The target is large ribosomal subunit protein bL25 from Enterobacterales.

Target sequence: MFTINAMKRTSKGKGSNRRLRASNKFPAVIYGGKESAIPITLEQETLINIQKNIDFYREILKLVVDNQEIKVKVQAVQRHPFKPKFYHIDFIRI

Starting nanobody sequence, numbered sequentially along the chain: EVQLVESGGGVVQPGGSLRLSCAASGFTFSLYAMYWYRQAAGIERELIASIMYDGDASYADSVKGRFTISRDNSENTMYLQMNSLRAEDTGLYYCVKVELERPDLPGDQNVWGQGTLVTVSS

Computed backbone of the complex, before any changes:
Amino acid sequence: MFTINAMKRTSKGKGSNRRLRASNKFPAVIYGGKESAIPITLEQETLINIQKNIDFYREILKLVVDNQEIKVKVQAVQRHPFKPKFYHIDFIRI
Amino acid sequence: EVQLVESGGGVVQPGGSLRLSCAASGFTFSLYAMYWYRQAAGIERELIASIMYDGDASYADSVKGRFTISRDNSENTMYLQMNSLRAEDTGLYYCVKVELERPDLPGDQNVWGQGTLVTVSS
């Protein structure tokens, strides 16, 4: 089971996301279950290294947000079309 | 059913301009990244421009500065403005809807339009 540290985002939108991506980070979101969606930020290098194992896309993984563990699966992925980078990831709670 | 219908292709002289359109239906257009590909005779399809769900655009080096991709989510339509056209821009231009829900399968579940022909000749 993969364990990934994530930071909550308090701001959303094109300008905020552009600044994240300029810092080698990208936006993601956790949703599903009975709780509200959690917008988060992830590090490109961490995710690019983990995703080399195809099980990242197929298995339950653990996101650590504010010292809380959340079990999720990858639901949807948006990739940069010309660079080997993530643009956005949707995670669904398990 | 997902449909992508390209239009606006034609014959134009070098240095001319064309504007391609892609009318989309059968899905929530605003949620998806959209691509333009082109294919010249005897060559593999080339990704030339992309526009992300939030309107962020990227281009292949071969078209950068000459082509502009845009989208109108209220009309479910993507556009490609092509300026300063060259003979090497001749080809069949495809609109592509990018798959989001098969993250383990890169690209092969995308939906392609039929293409619109662009011919640049003197």
């Amino acid at each position: 089971m993969f364990t990934i540290n994530a930071m909550k985002r308090t701001s959303k939108g094109k300008g905020s996301n552009r600044r994240l991506r300029a810092s080698n980070k990208f936006p993601a979101v956790i949703y599903g279950g009975k709780e509200s969606a959690i917008p988060i930020t992830l590090e490109q290098e961490t995710l690019i290294n983990i995703q080399k194992n195809i099980d990242f896309y197929r298995e339950i993984l653990k996101l650590v947000v504010d010292n809380q563990e959340i079990k999720v699966k990858v639901q949807a992925v948006q990739r940069h079309p010309f660079k080997p980078k993530f643009y956005h990831i949707d995670f669904i709670r398990i | 059913e997902v449909q992508l219908v390209e239009s606006g292709g034609g014959v134009v002289q070098p240095g001319g301009s064309l504007r391609l359109s892609c009318a989309a239906s059968g899905f929530t257009f605003s949620l998806y990244a959209m691509y333009w590909y082109r294919q010249a005779a005897g060559i593999e399809r080339e990704l030339i421009a992309s526009i992300m769900y939030d309107g962020d655009a990227s281009y292949a080096d071969s078209v950068k500065g000459r082509f502009t991709i845009s989208r109108d989510n209220s009309e479910n339509t993507m556009y490609l403005q092509m300026n300063s056209l060259r003979a090497e821009d001749t080809g069949l231009y495809y609109c592509v809807k990018v798959e989001l829900e098969r993250p383990d399968l890169p690209g092969d579940q995308n939906v392609w339009g039929q293409g619109t022909l662009v011919t640049v000749s003197s």

The structures and binding effects described here, however plausible, are computed rather than measured.

In the first trial, introducing S50I into the binder's CDR2 greatly decreases its predicted affinity. S50 rests against target P81, whereas the isoleucine variant cannot be placed on the target with confidence. A bulkier, branched side chain may not fit beside the proline ring. The starting sequence remains the working design.

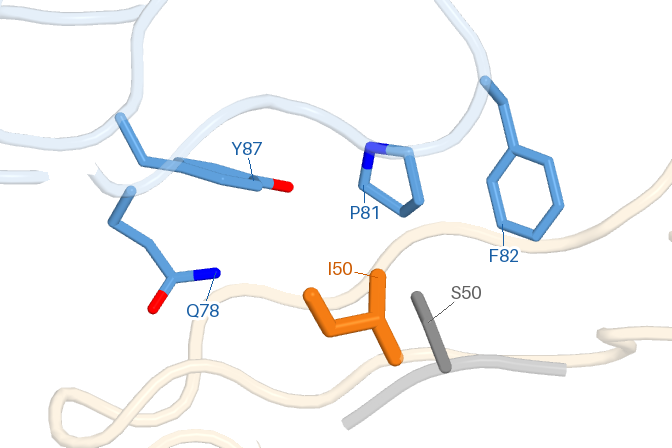
S50I beside target Q78, P81, F82 and Y87, with the old side chain in gray, the new one in orange and target residues in blue. Only one of the repeated predictions is pictured each time, with dashes for its possible hydrogen bonds; the discussion ignores those that don't recur across predictions.

If the binder acquires L100Y in CDR3, the complex is expected to be about as stable as before. Leucine and tyrosine both lie against target A76 and Q78, so the phenol ring appears to offer this strand no net advantage. L100 stays in the working design.

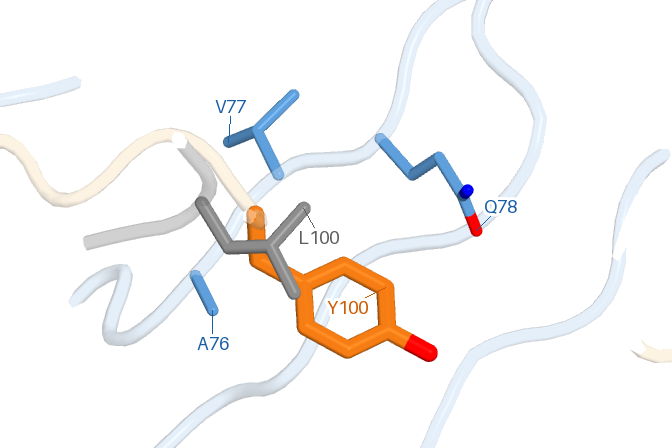
L100Y with target A76, V77 and Q78.

The D54R substitution in CDR2 sharply reduces predicted affinity. Binder D54 forms a salt bridge with target R21, and it both touches and hydrogen-bonds to target Y87. With arginine, no reliable binding mode emerges. The charge reversal probably turns attraction to R21 into repulsion, and the substitution is dropped.

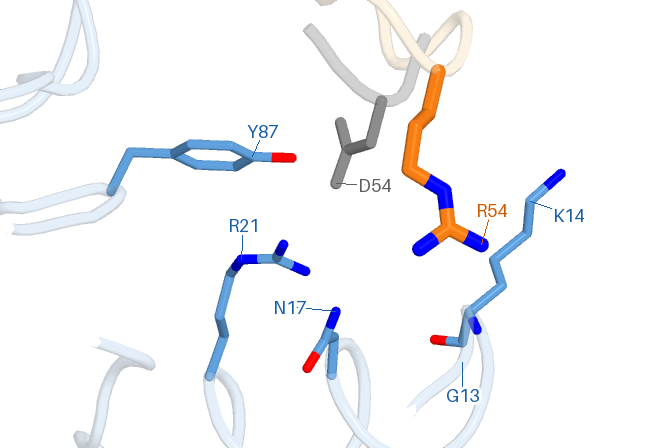
D54R with target G13, K14, N17, R21 and Y87.

Given Q109N in CDR3, modelled binding rises. Neither glutamine nor the shorter asparagine makes a persistent contact with the target, so the contacts do not explain the gain. Q109N enters the working design.

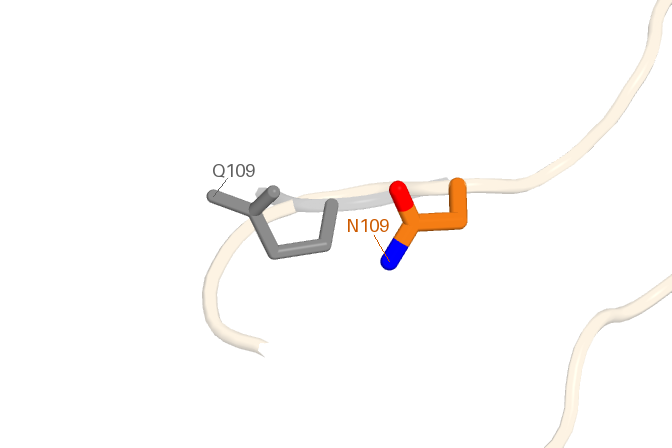
Q109N, with no target residue near enough to be drawn.

The predicted outcome of S50I, now tried in the presence of N109, is a large loss of binding. Binder S50 again lies against target P81, and the variant again has no dependable placement. The change in CDR3 evidently does not make isoleucine acceptable here, and serine is retained.

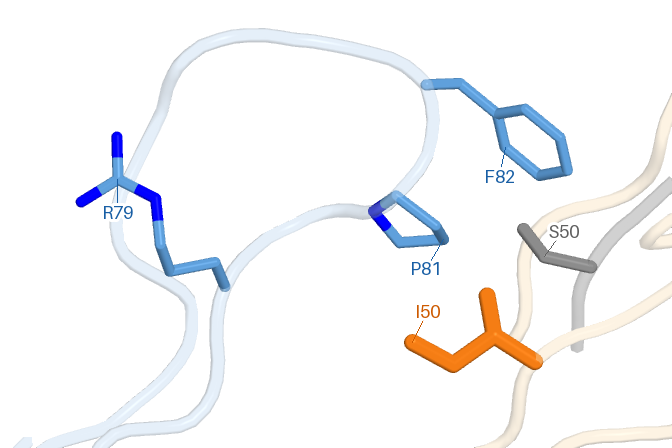
S50I with target R79, P81 and F82.

Compared with the working design, a binder carrying S58Y in CDR2 is predicted to bind better. S58 hydrogen-bonds to target H80 and touches F82. Tyrosine gives up that bond but lies against target H80, P81, F82 and Y87. These residues all carry rings, and broader packing across them plausibly outweighs the lost polar interaction. The working design becomes S58Y/Q109N.

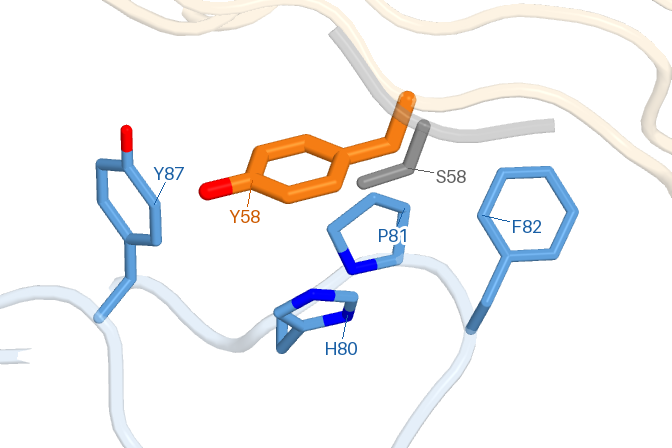
S58Y with target H80, P81, F82 and Y87.

Introducing Y58N into the binder decreases its computed affinity. Asparagine still touches target H80, P81 and F82 and adds hydrogen bonds to H80 and Y87, but it lacks the tyrosine's packing against Y87. Its neighbours also adjust: binder D54 shifts its hydrogen bond from target Y87 to N17, and binder D56 now touches and hydrogen-bonds to Y87. Binder M52 loses contact with target P81, as does binder Y53 with target Y87. The new hydrogen bonds apparently do not make up for the lost packing, and Y58 is kept.

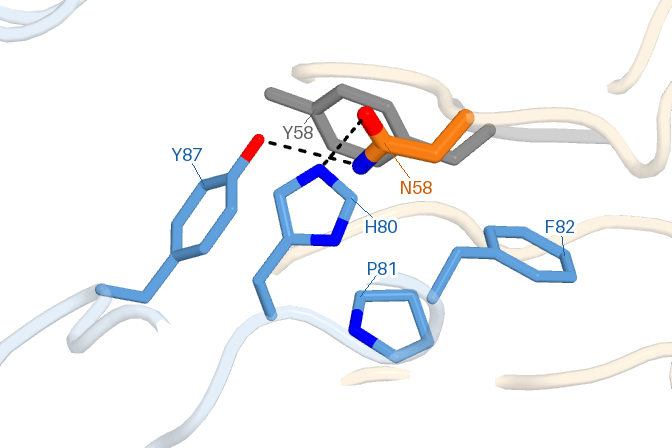
Y58N with target H80, P81, F82 and Y87.

Should the binder acquire Y53R in CDR2, the complex is predicted to be less stable. Y53 hydrogen-bonds to target R21 and sits against target Q78, Y87 and H88. Arginine only grazes Q78, although binder D56 gains a hydrogen bond to target Y87. Loss of the ring's contacts is the likely cause, perhaps compounded by a positive charge near R21. The working design retains Y53.

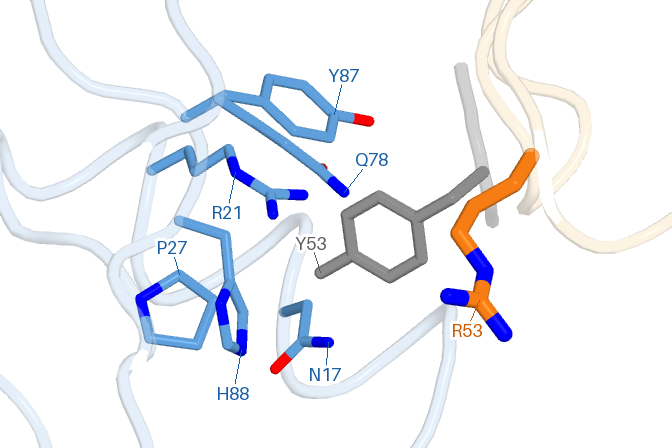
Y53R with target N17, R21, P27, Q78, Y87 and H88.

The D54Y substitution greatly reduces modelled affinity. The aspartate's salt bridge to target R21 and hydrogen bond to target Y87 give way to a complex whose arrangement is uncertain. Tyrosine is neutral, which suggests that losing the small, negatively charged side chain is damaging even without a charge reversal. D54 stays.

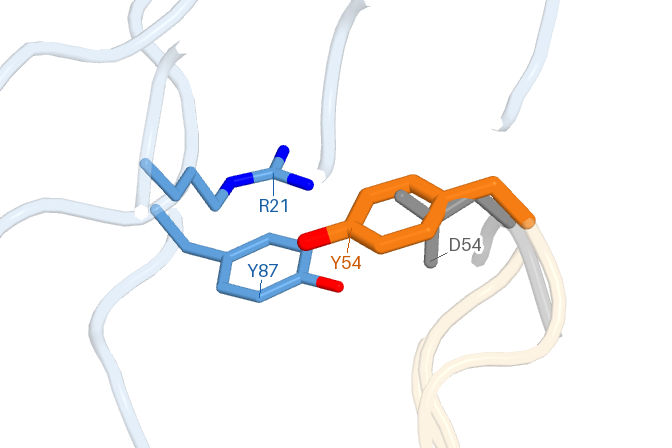
D54Y with target R21 and Y87, the variant superimposed on the earlier design's pose.

With M52F in CDR2, predicted binding drops steeply. Phenylalanine touches target P81 and Y87 just as methionine does, but the adjacent binder residue Y53 loses its hydrogen bond to target R21 and its contact with target H88. A rigid ring may displace its neighbour where the flexible methionine can adapt. The substitution is not carried forward.

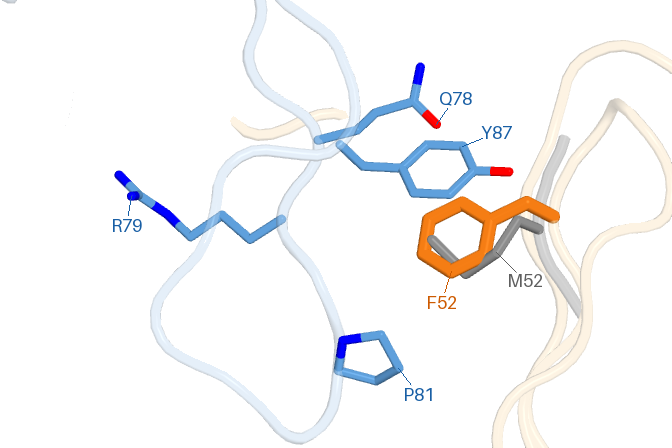
M52F with target Q78, R79, P81 and Y87.

The computed outcome of R102T in CDR3 is essentially no change in target engagement. Binder R102 only brushes target Y57, V74, Q75 and A76, and threonine retains just a marginal contact with Q75. The arginine's light contacts and positive charge therefore seem dispensable. With nothing gained, the working design keeps R102.

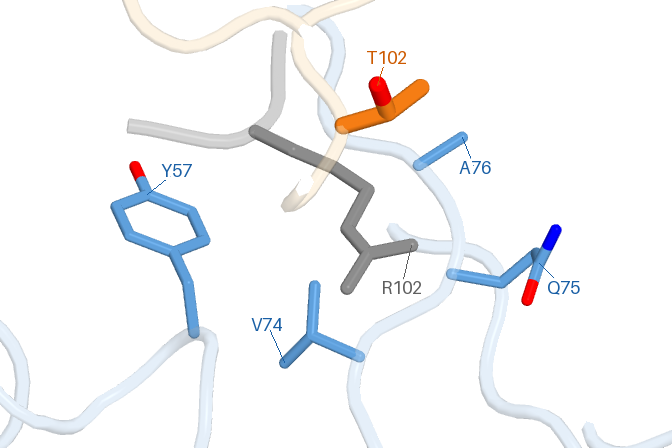
R102T with target Y57, V74, Q75 and A76.

Relative to the working design, Y58W is predicted to bind far worse. Tyrosine fits against target H80, P81, F82 and Y87, whereas the tryptophan variant finds no well-defined position on the target. Aromatic character alone seems insufficient, and the larger indole may exceed the space available. Y58 remains.

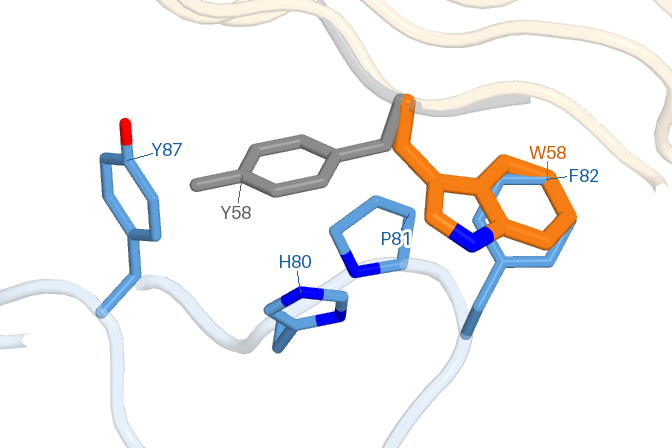
Y58W with target H80, P81, F82 and Y87, the variant superimposed on the earlier design's pose.

Introducing Y58T greatly lowers the binder's expected affinity. Threonine touches target H80 and F82 but no longer reaches P81 or Y87. Binder Y53 and D54 also lose their contacts with target Y87, while D54 gains a hydrogen bond to target N17 and binder D56 touches and hydrogen-bonds to Y87. The rearrangement resembles that seen with asparagine, suggesting that the tyrosine both covers the target loop and helps hold the neighbouring CDR2 residues in place. The working design is unchanged.

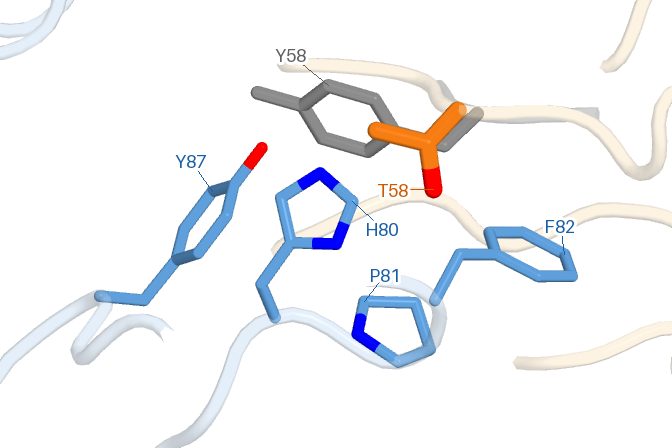
Y58T with target H80, P81, F82 and Y87.

If the binder takes on R102E, the modelled complex is much less stable. Of the arginine's faint contacts with target Y57, V74, Q75 and A76, glutamate keeps only the one with Y57. This hardly explains the result, since threonine also sheds most of them without penalty. The negative charge may be unfavorable here, possibly because binder E101 and D104 are already acidic. The substitution is rejected.

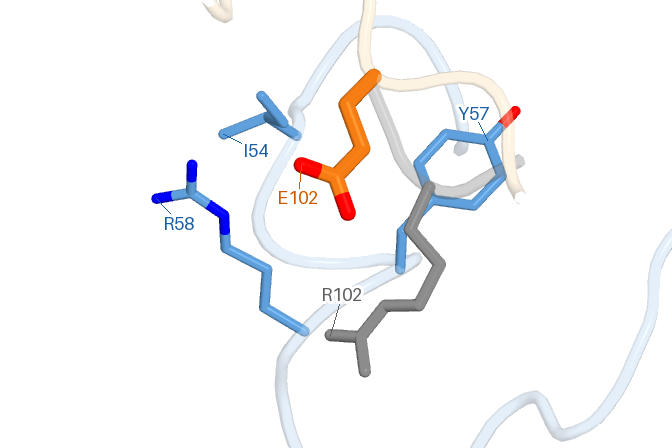
R102E with target I54, Y57 and R58, the old binder superimposed on the new pose.

The L100W substitution in CDR3 strongly enhances predicted affinity. Like leucine, tryptophan lies against target A76 and Q78, and elsewhere binder D54 gains a hydrogen bond to target N17. Tyrosine reaches the same partners without benefit in an earlier working design, so the identity of those partners does not explain the gain. The broad indole may cover the strand more fully than either smaller side chain. The working design becomes S58Y/L100W/Q109N.

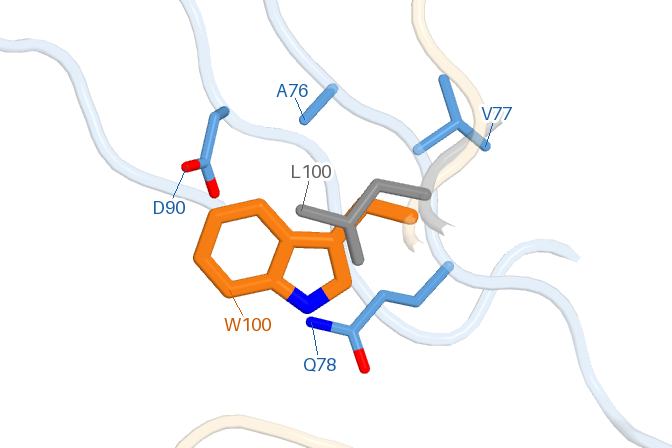
L100W with target A76, V77, Q78 and D90.

Given D54W, computed binding falls sharply. In the working design, D54 hydrogen-bonds to target N17 and Y87, rests against Y87 and pairs with the charge of R21. The tryptophan variant yields no trustworthy model of the complex. As with arginine and tyrosine, a large side chain without a carboxylate seems unable to serve this polar site, and D54 is retained.

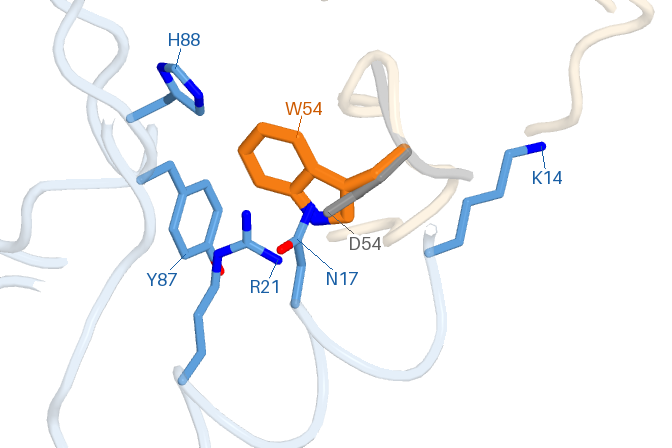
D54W with target K14, N17, R21, Y87 and H88.

The predicted outcome of E101D in CDR3 is little or no change in binding. Both residues form a backbone-to-backbone hydrogen bond with target V77, touch that valine and make a salt bridge with target R79. The shorter aspartate loses only the packing against R79, which suggests that charge and backbone pairing matter more here than length. E101 is kept.

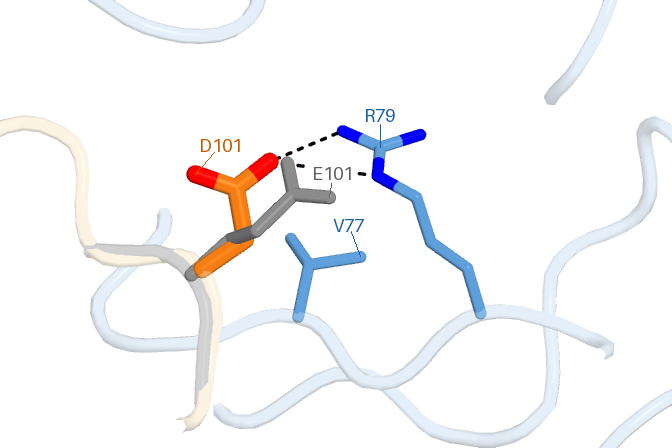
E101D with target V77 and R79.

The best design overall is S58Y/L100W/Q109N. It is predicted to bind far better than the starting nanobody, and its interface is modelled with confidence.

Final sequence: EVQLVESGGGVVQPGGSLRLSCAASGFTFSLYAMYWYRQAAGIERELIASIMYDGDAYYADSVKGRFTISRDNSENTMYLQMNSLRAEDTGLYYCVKVEWERPDLPGDNNVWGQGTLVTVSS

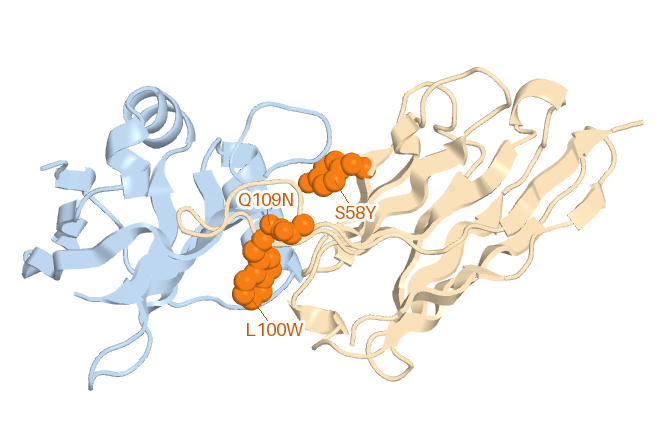
The whole final complex, with the target in pale blue, the binder in pale orange and the side chains changed by S58Y/L100W/Q109N as orange spheres.

Against this target, the predictions favor a CDR2 that closely covers the H80, P81 and F82 loop and nearby Y87. Tyrosine is the best residue tried at binder position 58, supported by a small serine at 50, a flexible methionine at 52 and a tyrosine at 53 that reaches target R21, Y87 and H88. Binder Y35, L47 and A60 also lie against the loop, although their importance is untested. Beside this patch, the target's basic helix appears to call for acidic partners: binder D54 pairs with R21 and hydrogen-bonds to N17, while binder D56, also untested, pairs with R18.

In CDR3, the predictions favor tryptophan at 100 over target A76 and Q78, and accept either acidic residue at 101, pairing with the backbone of target V77 and the charge of R79. Binder P103 rests on target Y57 and V74, and asparagine is preferred to glutamine at binder position 109 for reasons the contacts do not reveal. The binder changes predicted to weaken binding, and so best avoided, are isoleucine at 50, phenylalanine at 52, arginine at 53, large basic or aromatic residues at 54, small polar residues or tryptophan at 58, and glutamate at 102.